Q: Which surface of the target does this binder cover?

A: A helical face of a Streptomyces anti-sigma factor antagonist, where hydrophobic side chains lie among polar and charged ones. The 87-residue minibinder meets it mainly through helices 1 and 4. All structures and binding effects here are computed predictions, not laboratory measurements.

Q: The target sequence is: MSTQAHRLTITELSGCEQSAVLRVSGELDHTVEQLFLSALGASVAAGHRHLVLDVTALAFCDSRGLNCLLAIRWLLDRRDGKLILAGVGRRLAELLAQTGSTELLPARGTVAQALTELPAEHRPDWPPTRHGTGPQGTRAPVGES

The starting binder, our first reference, is: MSLEEILEYIVEIVANDDPETGEKIAKYLKENDFDSLKEELEEYKEYAKANLYAALAIALYNHDYLKSEKDKEKLEKIIDILEEVLQ

Co-folded model of the target and the binder:
């Protein structure tokens, strides 16, 4: 078993009834599409209609990963919620611009800034409490051959 | 994505979690048996809501990229079923 089988980790950093802050770490490509979509689907199933994605540690995202982000954006939009990215790096920003997706996936420099886009009553605590929220991540199924 | 590719993706999301349910859903989608599809998805959602939201996300995103009105109408029925099951 290769340690590289864990390409993507998704960790809830904070949450409240209507919203969650999820950290997306690693690489988002076709090998982890279902993992990503199901993890965010689980957050929606828990009642969150707004998601802030901390992508500071997202080292790679290609066009298939972008499609996953757009799919979640449309899901949340259908439920009158928002998807906001925080900490978008240069390469992801270039991908958004090249595909015409910048306005569909609003981005802010920090999670705190992204949370200001939500009504105050829908904002989870930020920063989170300092214990009990370590990064466990969603199990990455890719590379389990 | 073509409609066929969208439907295969939706089936795969379910089948990787529950192969038997995935096979039934694939059959009902191919046969346009939307009543059986809805019944199967209602049973499935009791333990796998996350995957049904993932399927709904894929369907919603790809809808406007379909070129055939017939394909759009079929996908809209599937979206309606997913939303009804998930409400």
């Amino acid at each position: 078993m290769s340690t590289q089988a864990h390409r993507l980790t998704i960790t809830e950093l904070s949450g409240c009834e209507q919203s969650a802050v999820l950290r997306v770490s690693g690489e988002l490509d076709h090998t982890v599409e279902q993992l990503f979509l199901s993890a965010l689907g689980a957050s929606v199933a828990a009642g969150h209609r707004h998601l802030v994605l901390d992508v500071t540690a997202l080292a790679f995202c290609d066009s298939r990963g972008l499609n996953c982000l757009l799919a979640i954006r449309w899901l949340l939009d259908r439920r009158d919620g928002k998807l906001i990215l925080a900490g978008v790096g240069r390469r992801l920003a270039e991908l958004l611009a090249q595909t015409g997706s910048t306005e569909l996936l609003p981005a802010r420099g920090t999670v705190a800034q992204a949370l200001t886009e939500l009504p105050a009553e829908h904002r989870p605590d930020w920063p989170p409490t300092r214990h009990g929220t370590g990064p466990q991540g969603t199990r990455a199924p890719v590379g389990e051959s | 994505m073509s409609l066929e590719e969208i439907l295969e993706y939706i089936v795969e999301i379910v089948a990787n979690d529950d192969p038997e349910t995935g096979e039934k859903i694939a059959k009902y989608l191919k046969e346009n048996d939307f009543d059986s599809l809805k019944e199967e998805l209602e049973e499935y959602k009791e333990y796998a809501k996350a995957n049904l939201y993932a399927a709904l996300a894929i369907a919603l995103y790809n809808h406007d990229y379909l070129k055939s009105e017939k394909d759009k109408e079929k996908l809209e029925k599937i979206i309606d079923i997913l939303e009804e099951v998930l409400q």

Does Y61A make it a better or a worse binder?

A: Binder Tyr61, in helix 4, hydrogen-bonds to target Asn67 and lies against it, Leu70, Ala71 and Trp74. The mutant is predicted to stay comparable, so the reference stands. Alanine touches only Ala71, suggesting that the ring and its hydrogen bond are dispensable.

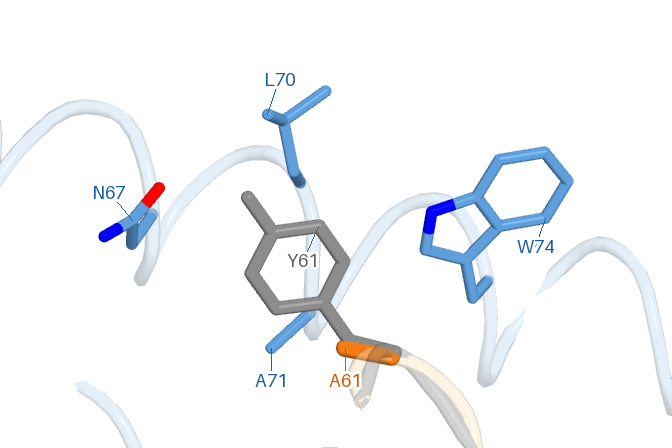
Y61A beside target Asn67, Leu70, Ala71 and Trp74, with the old side chain gray, the new one orange and target residues blue. Only one of the repeated predictions is pictured each time, with dashes for its possible hydrogen bonds; the description keeps to bonds found in a majority of the models.

Q: Does Y61W, replacing the same tyrosine, gain or lose predicted affinity?

A: Neither; predicted affinity is conserved, and tyrosine stays. Tryptophan covers the same target residues without the hydrogen bond, so a larger ring apparently adds little.

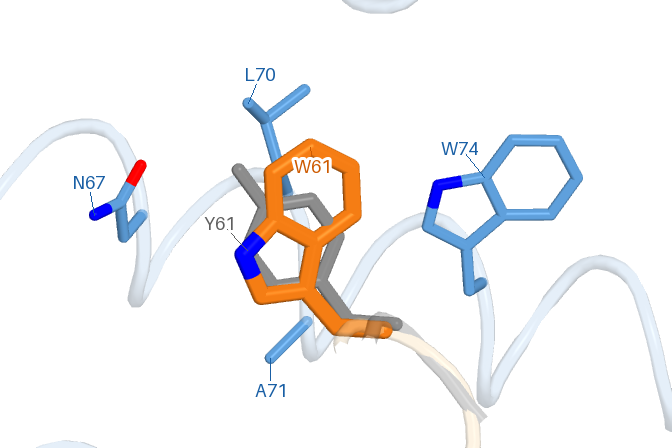
Y61W with target Asn67, Leu70, Ala71 and Trp74.

Q: Is A50L favourable, where helix 4 rests against target Ala42?

A: No, it is predicted to be strongly unfavourable and is dropped. The mutant has no reliable placement on the target. Leucine may be too bulky where the helices approach closely.

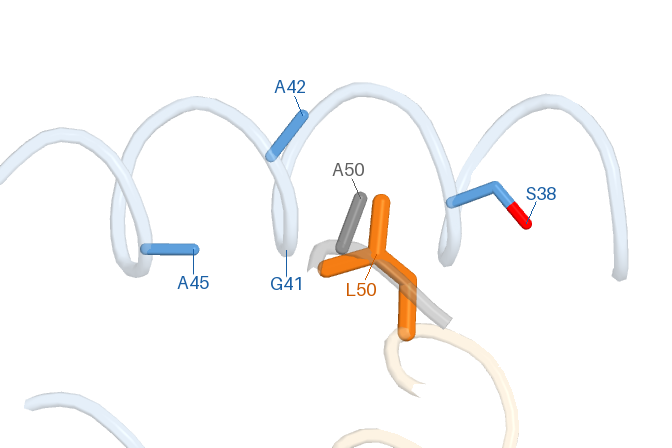
A50L near target Ser38, Gly41, Ala42 and Ala45.

Q: Does Y53G reduce predicted binding?

A: Binder Tyr53, in helix 4, touches target Gly41, Val44, Ala45, Leu75 and Arg79, hydrogen-bonding to the last. Replacing it reduces predicted binding greatly, so it stays. The mutant's bound arrangement is uncertain; glycine probably costs both packing and helix stability.

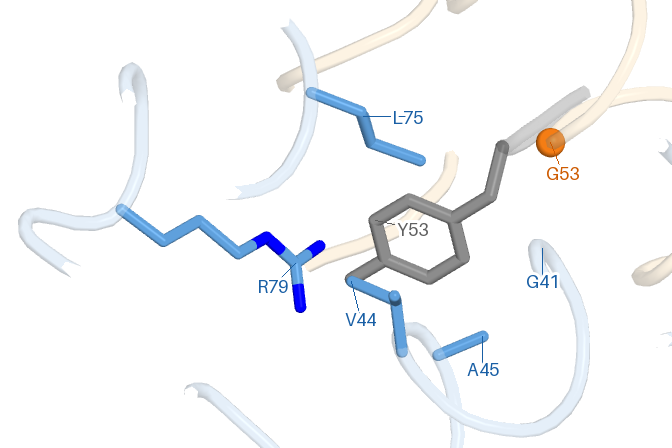
Y53G with target Gly41, Val44, Ala45, Leu75 and Arg79.

Q: Is the mutant with A54D and E83Y predicted to bind more tightly or more loosely?

A: Binder Ala54, in helix 4, contacts target Leu37, while binder Glu83, in helix 5, forms a salt bridge with target Arg78. The mutant is expected to bind far more loosely and is discarded. No convincing complex emerges. Burying a charge against leucine or losing the salt bridge could each be responsible.

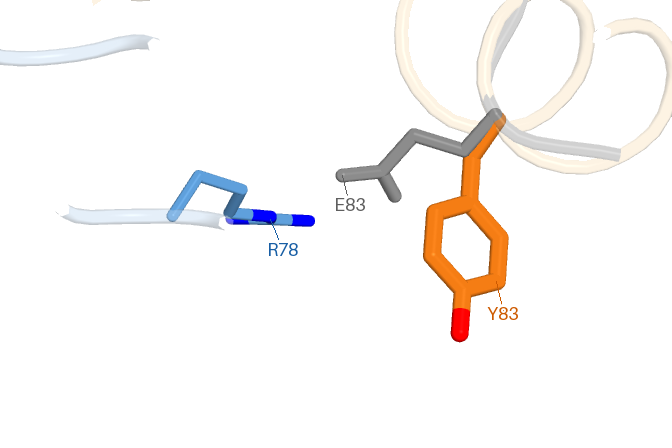
E83Y near target Arg78, with the mutant laid onto the reference's pose.

Q: Characterise the effect of N16H with A50T.

A: Binder Asn16, in helix 1, hydrogen-bonds to target Gln34, and binder Ala50 meets target Ala42. Predicted binding suffers, so neither substitution is kept. Histidine touches Gln34 without that bond, binder Glu12 also loses its bond to Gln34, and threonine contacts target Gly41 and Ala42. Lost hydrogen bonds or crowding may explain it.

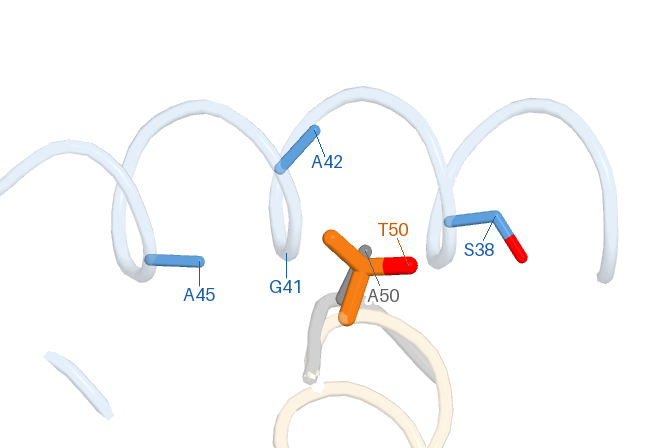
A50T beside target Ser38, Gly41, Ala42 and Ala45.

Q: Y53Q replaces the tyrosine reaching from target Gly41 across to Leu75 and Arg79. Is this binder better or worse?

A: Neither; it is modelled as comparable, and the reference stays. Glutamine retains contact with target Gly41 and Val44 and hydrogen-bonds to Arg79, which may be enough to replace the ring. Elsewhere, binder Asn16 loses its bond to target Gln34.

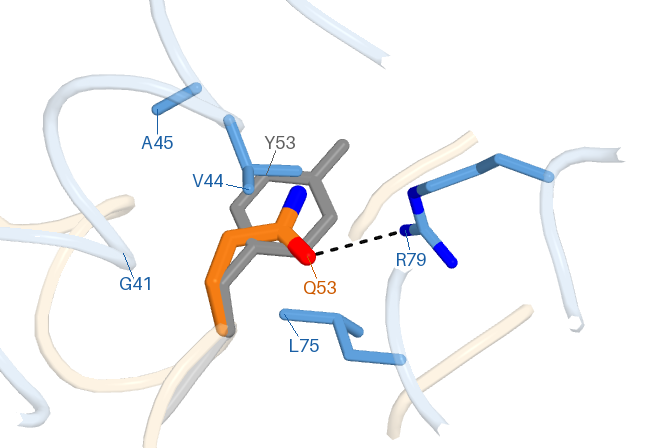
Y53Q among target Gly41, Val44, Ala45, Leu75 and Arg79.

Q: Does combining E12N and Y61F gain or lose computed affinity?

A: Binder Glu12, in helix 1, hydrogen-bonds to target Gln34, as binder Tyr61 does to target Asn67. The mutant gains predicted affinity and becomes the reference. Asparagine only grazes Gln34, while phenylalanine keeps the contacts with target Asn67, Leu70, Ala71 and Trp74 without the hydrogen bond. A ring lacking the hydroxyl may suit this largely hydrophobic patch, but neither substitution can be credited alone.

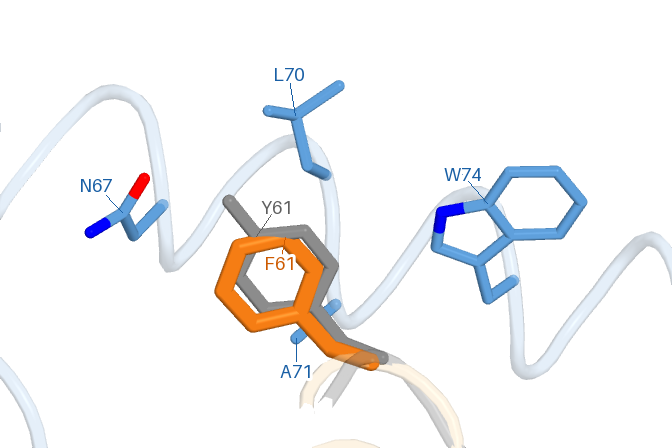
Y61F against target Asn67, Leu70, Ala71 and Trp74.

Q: Is A57E with L60F a favourable change?

A: In helix 4, binder Ala57 sits against target Ala71 and Leu75, and binder Leu60 against target Trp74, Leu75 and Arg78. The pair is predicted to be very unfavourable and is rejected. It yields no dependable bound structure. Glutamate plausibly forces charge into a tight hydrophobic spot, though phenylalanine may contribute.

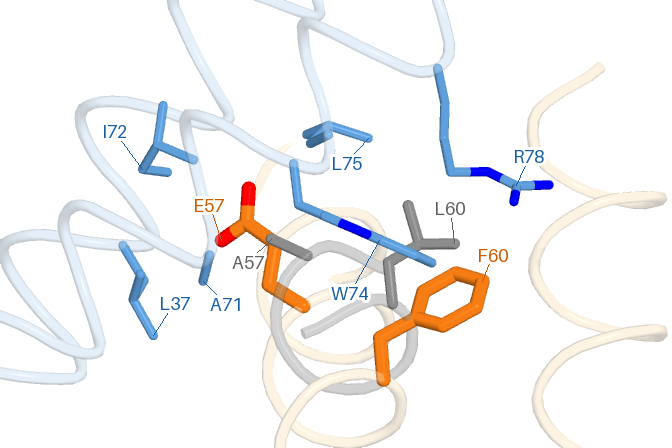
A57E and L60F with target Leu37, Ala71, Ile72, Trp74, Leu75 and Arg78.

Q: N12S and L60W replace the asparagine grazing target Gln34 and that same leucine. Are they expected to reduce binding?

A: Yes, predicted binding falls, and both are left behind. Serine hydrogen-bonds to Gln34, and binder Tyr9 shifts its packing from target Glu33 to Gln34. Tryptophan contacts only target Arg78, so lost hydrophobic packing is a possible cause, although it is not isolated here.

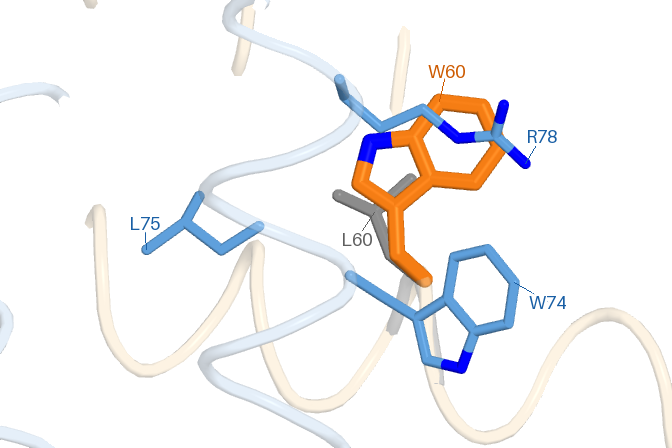
L60W beside target Trp74, Leu75 and Arg78.

Q: N16E replaces the asparagine hydrogen-bonded to target Gln34. Is modelled binding tighter or looser?

A: Neither; the mutant is expected to bind about as well, leaving the reference unchanged. Glutamate hardly reaches Gln34, while binder Ala50 picks up contact with target Gly41. That hydrogen bond seems to matter little alone.

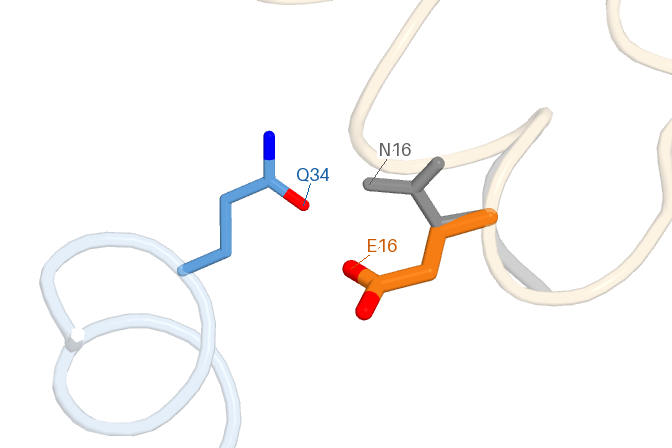
N16E next to target Gln34.

Q: How would you characterise Y9K with I13L?

A: In helix 1, binder Tyr9 hydrogen-bonds to target Glu33 and leans on it and Leu37; binder Ile13 touches target Gln34. The computed effect is neutral, and the pair is not adopted. Lysine forms a salt bridge with Glu33, perhaps offsetting the lost ring contacts, and leucine still meets Gln34.

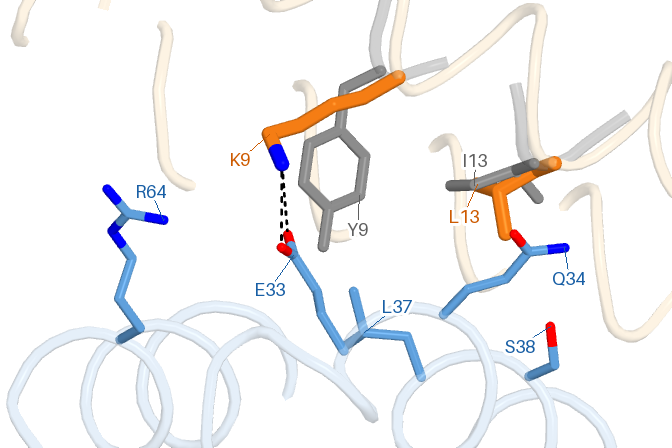
Y9K and I13L near target Glu33, Gln34, Leu37, Ser38 and Arg64.

Q: Does Y53E, at the tyrosine bonded to target Arg79, give a better or a worse binder?

A: It is predicted to be comparable, so tyrosine remains. Glutamate lies along target Gly41, Val44 and Ala45 and forms a salt bridge with Arg79. Binder Tyr9 loses contact with target Leu37, and binder Asn16 its bond to target Gln34. As with glutamine, a long side chain with a polar tip appears sufficient.

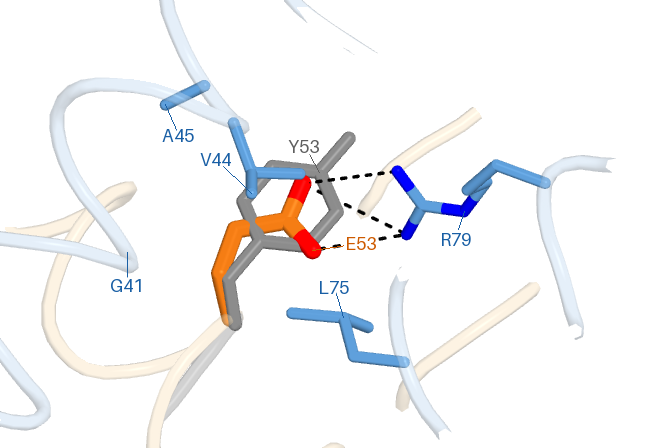
Y53E with target Gly41, Val44, Ala45, Leu75 and Arg79.

Q: Is Y9K with L60P expected to gain or lose affinity?

A: Binder Tyr9 contacts target Glu33 and Leu37, and binder Leu60 target Trp74, Leu75 and Arg78. The mutant loses much of its predicted affinity and is set aside, with no trustworthy interface to inspect. Since Y9K is tolerated alongside I13L, the likelier cause is proline disrupting helix 4, as it lacks a backbone amide hydrogen.

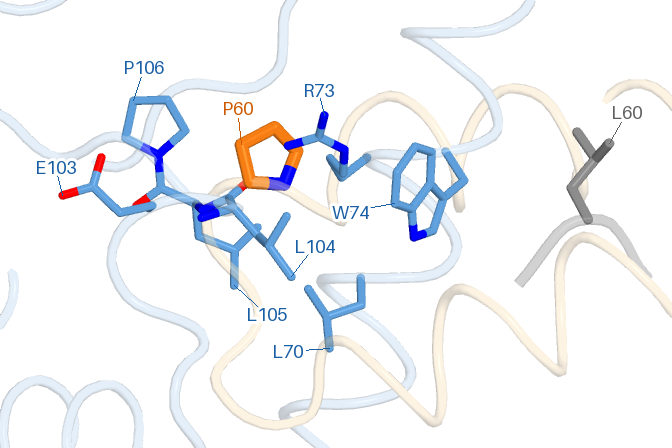
L60P, with the mutant laid onto the reference's pose, near target Leu70, Arg73, Trp74 and Glu103 through Pro106.

Q: Is N51E favourable, where helix 4 hydrogen-bonds to target Ser38?

A: Yes, it is predicted to be favourable, and this mutant becomes the reference. Glutamate only brushes Ser38, and binder Lys49 loses contact with target Ala45. These contacts do not explain the gain.

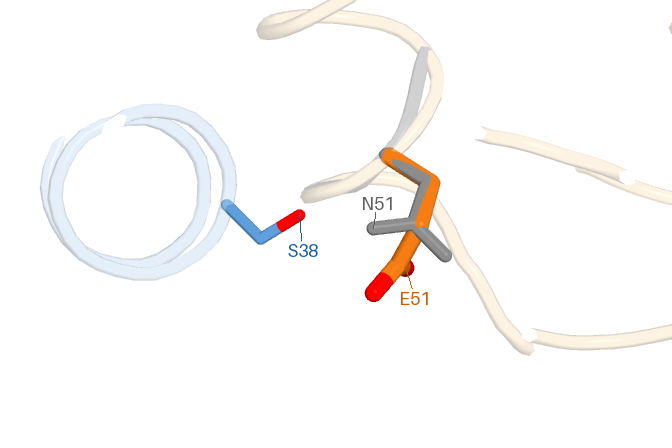
N51E beside target Ser38.

Q: Do I13W and I79L together reduce computed binding?

A: Binder Ile13 touches target Gln34 and makes a backbone hydrogen bond with it; binder Ile79, in helix 5, scarcely reaches target Arg78. Predicted binding drops sharply, so the reference stands. Tryptophan contacts target Gln34 and Leu37, while leucine has no consistent target contact. Binder Tyr9 loses Leu37 and binder Asn16 loses Gln34, although binder Lys49 regains target Ala45 and binder Glu51 hydrogen-bonds to target Ser38. The large ring may displace its neighbours, but an effect of I79L cannot be excluded.

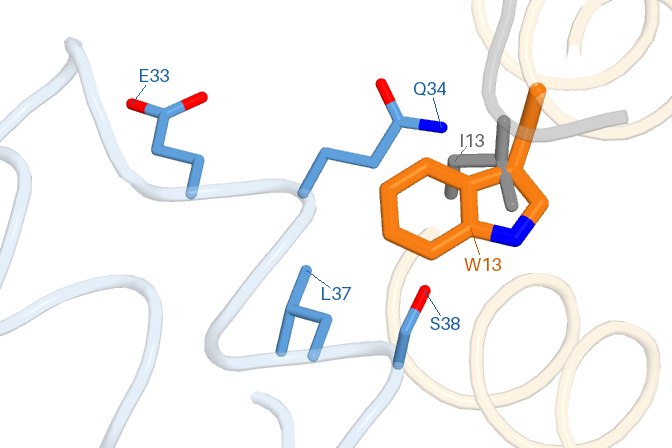
I13W among target Glu33, Gln34, Leu37 and Ser38.

Q: Which design is best overall?

A: The one carrying E12N, N51E and Y61F, which has a confidently modelled interface and is predicted to bind far better than the start. Its sequence is: MSLEEILEYIVNIVANDDPETGEKIAKYLKENDFDSLKEELEEYKEYAKAELYAALAIALFNHDYLKSEKDKEKLEKIIDILEEVLQ

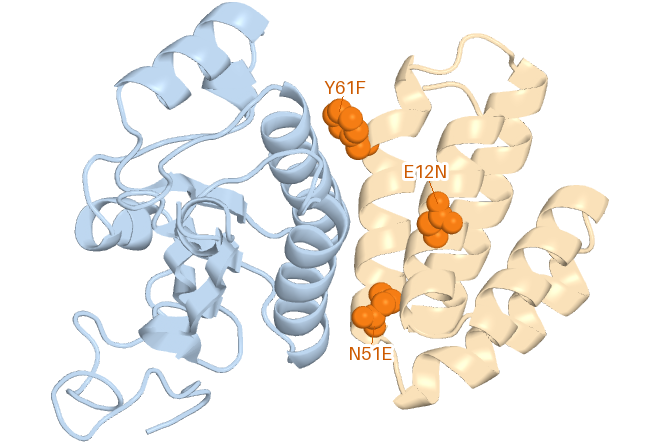
The final complex, with the target pale blue, the binder pale orange and the side chains changed by E12N, N51E and Y61F as orange spheres.

Q: What does this target want from a binder?

A: The predictions favour an intact helix 4 with a close-fitting hydrophobic face. Binder Ala50, Ala54 and Ala57 appear best kept small against target Ala42, Leu37, Ala71 and Leu75. Binder Leu56 and Ile58 add packing, and binder Leu60 meets target Trp74 and Arg78. Binder position 53 accepts tyrosine, glutamine or glutamate, each reaching target Arg79. Position 61 is tolerant, with phenylalanine favoured in combination with Asn12, and position 51 prefers glutamate to asparagine.

Around this core, the best design keeps binder Tyr9, Ile13 and Asn16 over target Glu33, Gln34 and Leu37, and binder Glu83 paired with target Arg78, though several individual hydrogen bonds seem expendable. The predictions argue against bulk at binder position 50 and glycine at 53. On the less certain evidence of paired substitutions, they also discourage charge at 54 or 57, proline or large rings at 60, and tryptophan at 13.